A helical minibinder on a Pseudomonas PilZ domain

The surface this binder covers on its target, a PilZ domain-containing protein from Pseudomonas, is made of several strands and their neighboring loops. It is rich in arginine, with aromatic and aliphatic side chains lying among the charges.

Target sequence: MRQHRRVTFRNQFRVRVLLRENDELLGYAGDISFGGFRLISDAPIEAGSELALCLKIREAEDHTRYIDVDVVCQWSRANPKRDNFEAGMALDGPCVAFAEYVRTLGAAREARV

Starting binder, 93 residues: SPKRYSLKELVEIIKSRRNEPKFNRKLVDKYLSEDIIKEVFDAVSKKGKPVTIEEFYQGFVDYGEENGELDEDYLEDLEMLLNMAEDIEEDMQ

The binder meets this surface mainly through its second, fourth and fifth helices. Each variant is made from the running best, initially the starting design, and compared with it. All structures, and all verdicts on binding, come from computation rather than measurement.

The first variant is Glu54Asp + Asp77Lys. Binder Glu54, in the fourth helix, rests against target Phe9, and binder Asp77, in the fifth, forms a salt bridge with target Arg82. With these changes, the predicted association seems to deteriorate. No reliable bound structure emerges. Lysine may be repelled by Arg82, but the shorter side chain at 54 could also contribute.

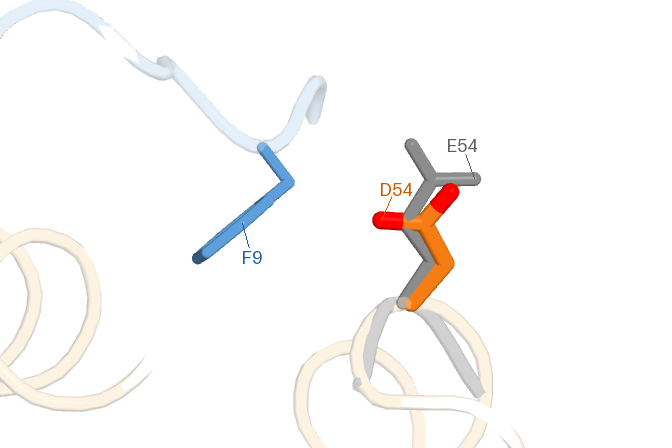
Glu54Asp near target Phe9, with the variant laid onto the earlier pose; in all close-ups the old side chain is gray, the new one orange and target residues blue. Throughout, dashed lines are the polar contacts of just the one model drawn; the text follows the consensus of the predictions, so the two can differ.

Glu79Asp shortens an acid in the binder's fifth helix. Glu79 lies against target Phe9, Arg10 and Phe13, and holds Arg10 by both a salt bridge and a hydrogen bond to its backbone. On this prediction, the change would make binding weaker. The binder's placement becomes uncertain. Since the charge is retained, the likely problem is reach: aspartate is one methylene shorter.

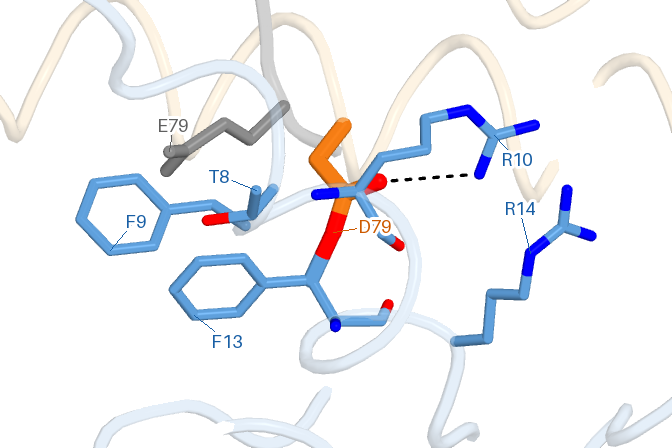
Glu79Asp beside target Thr8, Phe9, Arg10, Phe13 and Arg14.

Tyr57Phe + Glu79Asp pairs that same shortening with removal of a hydroxyl from binder Tyr57, which touches target Val7 and Phe9 from the fourth helix. Predicted binding goes down, again without a dependable pose. Glu79Asp is unfavorable by itself, so this result says little about position 57.

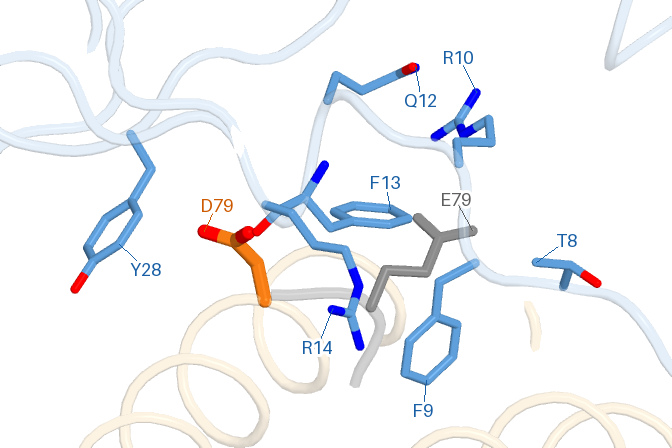
Glu79Asp in the double variant, with target Phe9, Arg10, Phe13, Tyr28 and nearby residues.

In Lys22His + Gln58Trp, two binder helices change. Lys22, in the second, contacts target Leu25 and Leu26, hydrogen-bonds to the Leu25 backbone and pairs with Asp42. Gln58, in the fourth, lies on target Arg6 and hydrogen-bonds to the Val7 backbone. With both changes in place, modelled binding falls. The complex is poorly defined. Histidine lacks lysine's reach and steady charge, and tryptophan adds bulk, so either could be responsible.

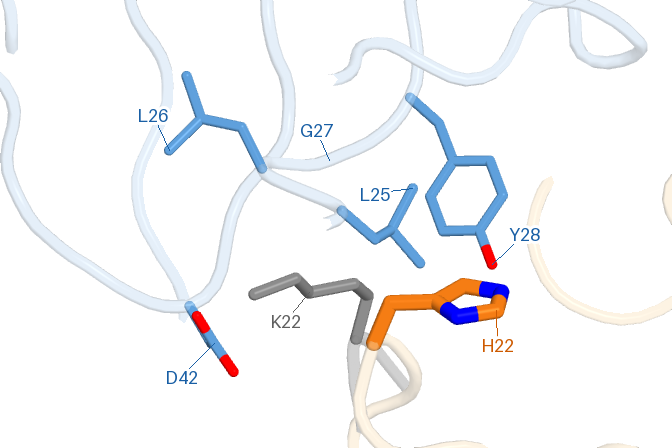
Lys22His, laid onto the earlier pose, near target Leu25, Leu26, Tyr28 and Asp42.

Asn83Tyr alters the middle of the fifth helix, where binder Asn83 sits among target Phe9, Phe13 and Arg14 and hydrogen-bonds to the Arg10 backbone. All told, this variant is predicted to bind the target more weakly. It finds no convincing position, perhaps because a large ring cannot reproduce the fit of a compact amide.

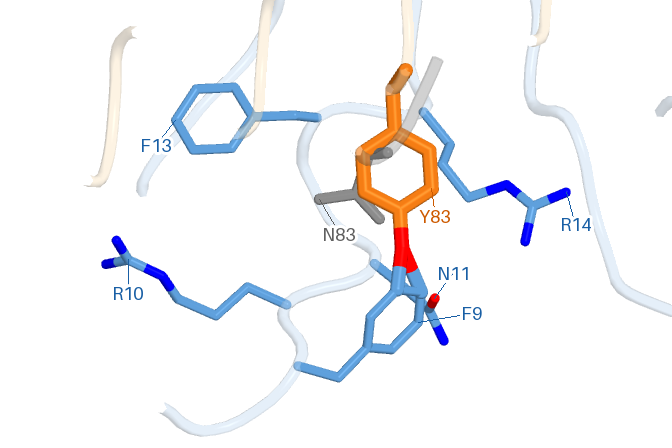
Asn83Tyr among target Phe9, Arg10, Asn11, Phe13 and Arg14.

Leu70Gln places a polar group in the binder loop before the fifth helix, where Leu70 only grazes target Arg5. With this change, the computed association seems to worsen, and the pose is unresolved. So faint a contact does not explain the loss; the leucine may instead support the binder's own structure.

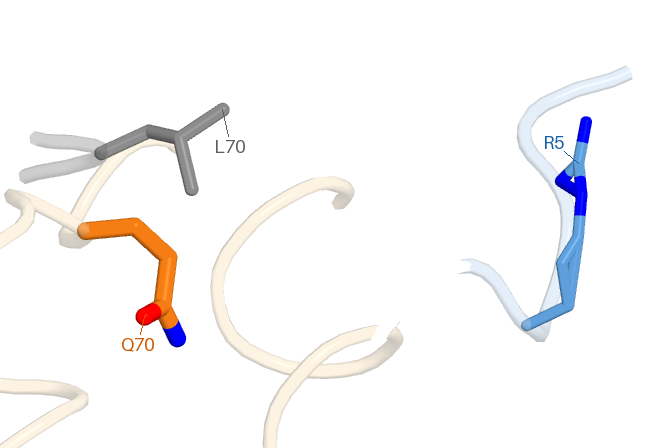
Leu70Gln near target Arg5.

Glu76Asp + Asp87Ser changes two acids in the binder's fifth helix. Glu76 touches target Phe13 and bridges Arg38 and Arg82, although it is also near the like-charged Asp31. Asp87 just brushes target Arg58. On this prediction, the pair would weaken binding. No trustworthy contacts can be assigned. A shorter acid may fail to span two arginines, but the lost charge at 87 cannot be excluded.

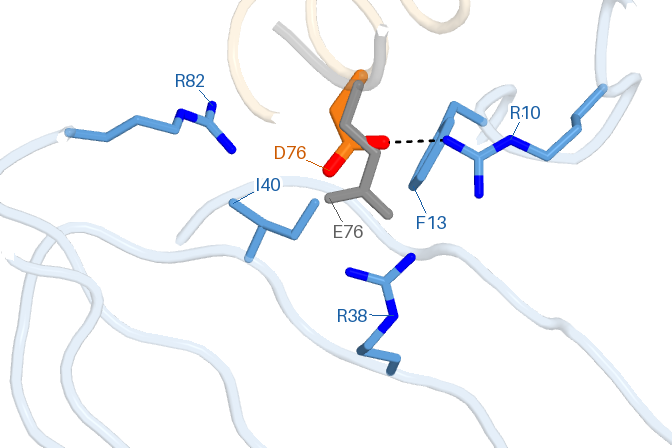
Glu76Asp with target Arg10, Phe13, Arg38, Ile40 and Arg82.

Lys3Glu + Leu75Phe involves binder Lys3, in a loop with no lasting target contact, and Leu75, in the fifth helix, which scarcely meets target Val7. Binding is expected to go down. The model gives no secure arrangement, and the original contacts offer no clear explanation.

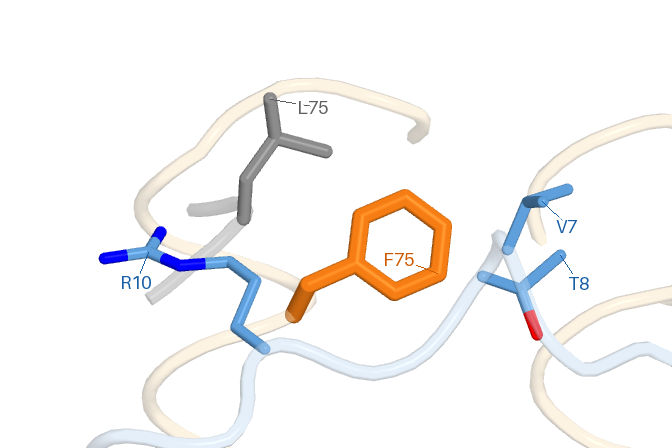
Leu75Phe near target Val7, Thr8 and Arg10.

Val61Gln + Asp71Asn introduces two amides. Binder Val61, in the fourth helix, rests on target Val7, while the binder's loop residue Asp71 pairs with target Lys81. With these in place, predicted binding falls. The docking is uncertain. A nonpolar contact turns polar and a salt bridge loses its acid, and their effects cannot be separated.

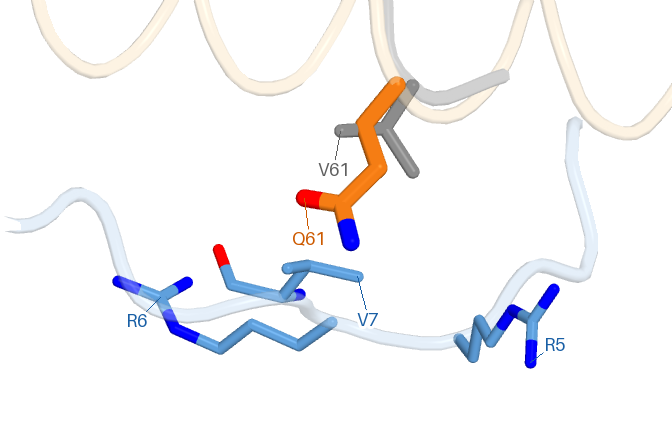
Val61Gln, laid onto the earlier pose, beside target Arg5, Arg6 and Val7.

Asn83Gly removes the binder side chain that lies among target Phe9, Phe13 and Arg14 and bonds to the Arg10 backbone. Overall, this variant is computed to bind more weakly, with no settled pose. As both tyrosine and glycine fare worse, the site probably suits asparagine's size and polarity. Glycine may also loosen the helix.

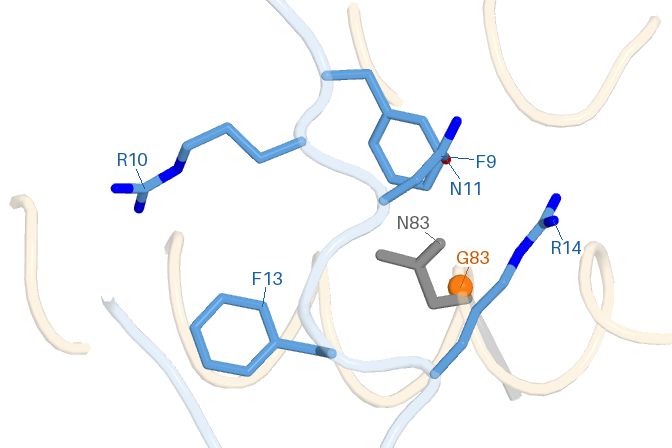
Asn83Gly, laid onto the earlier pose, with target Phe9, Arg10, Phe13 and Arg14.

Asp77Ser neutralizes the fifth-helix binder residue that pairs with target Arg82. With this change, the modelled association seems to deteriorate. The binder has no well-supported placement. Both serine and the earlier lysine remove the acid, which suggests that this salt bridge matters.

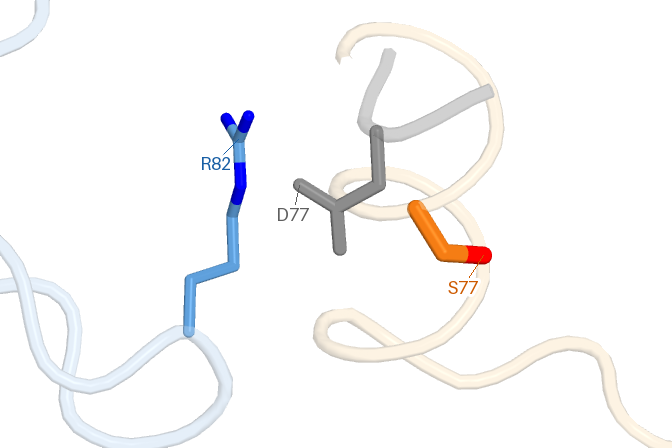
Asp77Ser, laid onto the earlier pose, near target Arg82.

Asn24Met + Asp71Glu changes binder Asn24, which touches target Asp83 from the second helix and hydrogen-bonds to its backbone, and lengthens the loop acid paired with target Lys81. On this prediction, the changes would make binding stronger, and both are carried into a new running best. Met24 lightly touches target Tyr28, and Glu71 keeps the Lys81 bridge. New hydrogen bonds join the binder's Phe23 backbone to target Asp42, binder Lys26 to the target's Lys81 backbone, and the binder's Asp73 backbone to target Arg82. At target Arg10, binder Glu72 loses its salt bridge and Glu79 its backbone bond. The gain may come from a reseating of the interface, though neither change can be credited alone.

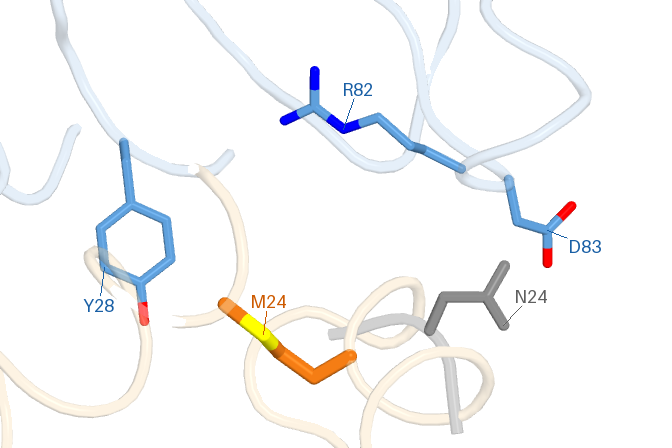
Asn24Met with target Tyr28, Arg82 and Asp83.

Lys26Glu + Met80Glu adds two acids to the binder. Lys26, in the second helix, bonds to the backbone of target Lys81, and Met80, in the fifth, covers target Phe13, Tyr28 and Ile40. Predicted binding goes down sharply, and no credible pose remains. Burying a carboxylate against this hydrophobic patch is probably costly, although glutamate at 26 also cannot donate lysine's hydrogen bond.

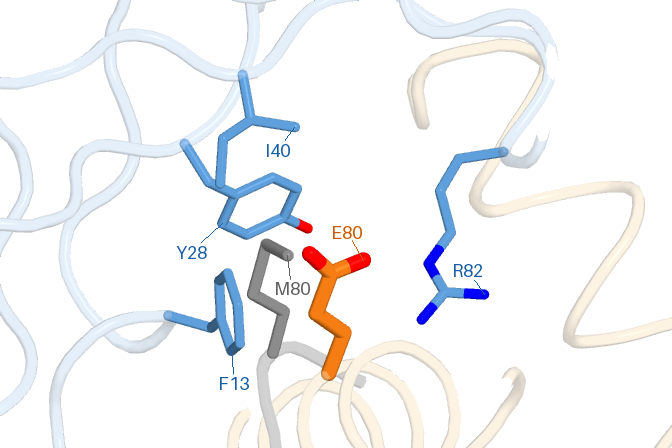
Met80Glu with target Phe13, Tyr28, Ile40 and Arg82.

Glu65His + Asp87Ala replaces two binder acids. In the running best, Glu65 of the fourth helix touches target His4 and bonds to the Arg5 backbone, while Asp87 forms a salt bridge with target Arg58. With both changes in place, computed binding falls. The bound geometry is unclear. Losing negative charge against a basic surface is a plausible cause, but neither position is tested alone.

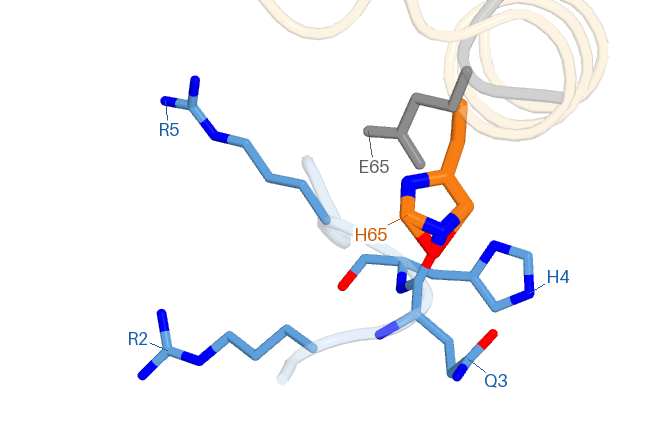
Glu65His beside target Arg2, Gln3, His4 and Arg5.

Gln58Glu + Asp73Ala changes binder Gln58, which contacts target Arg6 and the Val7 backbone, and Asp73, which lies against target Arg82 at the start of the fifth helix and bonds to it through its own backbone. All told, the variant is predicted to bind about as well, and the running best is kept. Glu58 barely reaches Val7, Ala73 retains both Arg82 interactions, and binder Phe23 gains contact with target Asp83. A main-chain hydrogen bond needs no particular side chain, which may explain why alanine is tolerated.

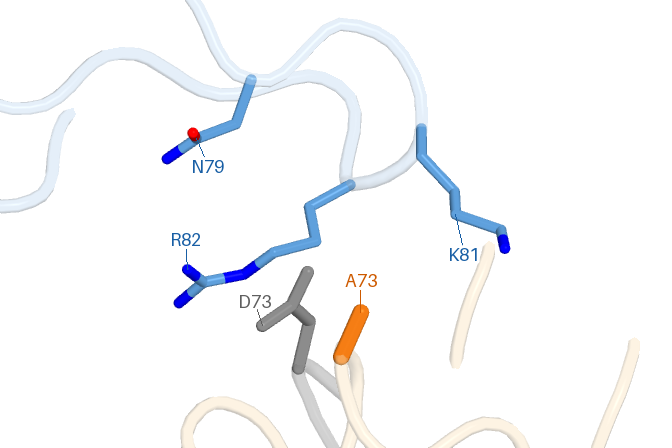
Asp73Ala near target Asn79, Lys81 and Arg82.

Tyr57Phe, now without Glu79Asp, removes the hydroxyl from the fourth-helix binder ring that touches target Val7 and Phe9. With this change, the predicted association seems to improve greatly, and the variant becomes the running best. Phe57 stays on Phe9 but leaves Val7. Farther away, binder Glu20 gains a salt bridge to target Arg16 and a hydrogen bond to Tyr28, and binder Arg17 no longer sits close to the like-charged Arg16. Binder Lys26 trades its bond to target Lys81 for a salt bridge with Asp83, and binder Lys22 stops packing against target Asp42. Shedding the hydroxyl may let the binder settle differently, since the local contacts alone do not explain so large a gain.

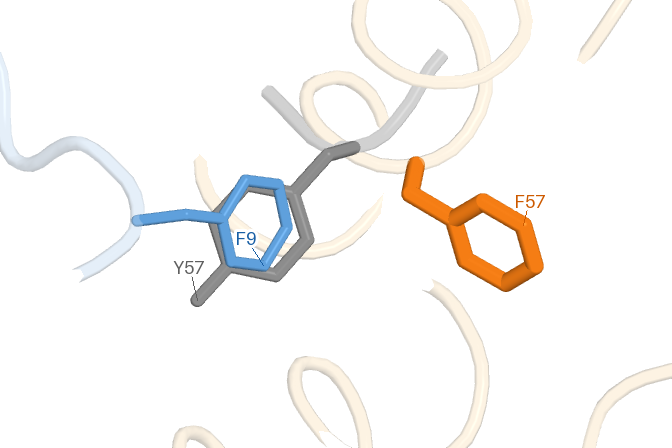
Tyr57Phe beside target Phe9, with the old binder laid onto the new pose.

The best design overall carries Asn24Met + Tyr57Phe + Asp71Glu. Its predicted binding is far better than that of the starting design, and its interface is modelled with confidence.

Final binder: SPKRYSLKELVEIIKSRRNEPKFMRKLVDKYLSEDIIKEVFDAVSKKGKPVTIEEFFQGFVDYGEENGELEEDYLEDLEMLLNMAEDIEEDMQ

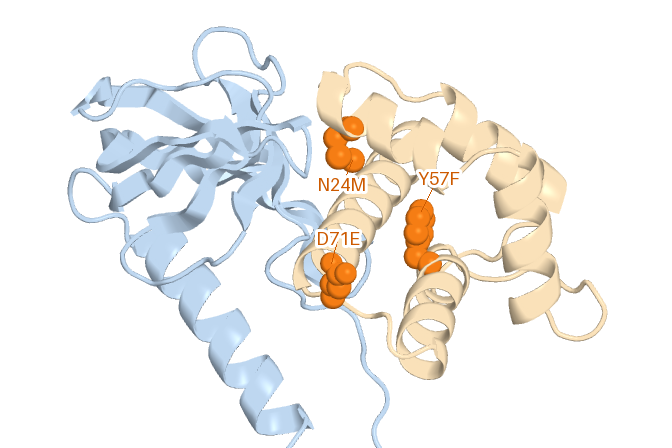
The final complex, with the target pale blue, the binder pale orange and side chains that differ from the start as orange spheres.

The predictions favor a binder that covers this target's hydrophobic patches and surrounds them with acids. Target Val7 and Phe9 are covered by binder Phe57, Val61, Leu70, Leu78 and Leu82, with phenylalanine preferred to tyrosine at 57. Target Tyr28 and Ile40 are covered by binder Phe23, Met24 and Met80. Binder position 83, which ends up against target Arg14 and Tyr28, does better with asparagine than with a large ring or no side chain.

Among the binder's acids, the clearest preferences are for the full length of Glu79 at target Arg10 and the charge of Asp77 at target Arg82. Binder Glu76, bridging target Arg38 and Arg82, and Asp87, finally paired with target Arg16 and Lys56, also appear worth keeping, although that evidence comes from paired changes. Positions 58 and 73 look more tolerant. The predictions argue against shortening or neutralizing the central acids, making Leu70 polar and, less certainly, placing a charge on the patch beneath Met80.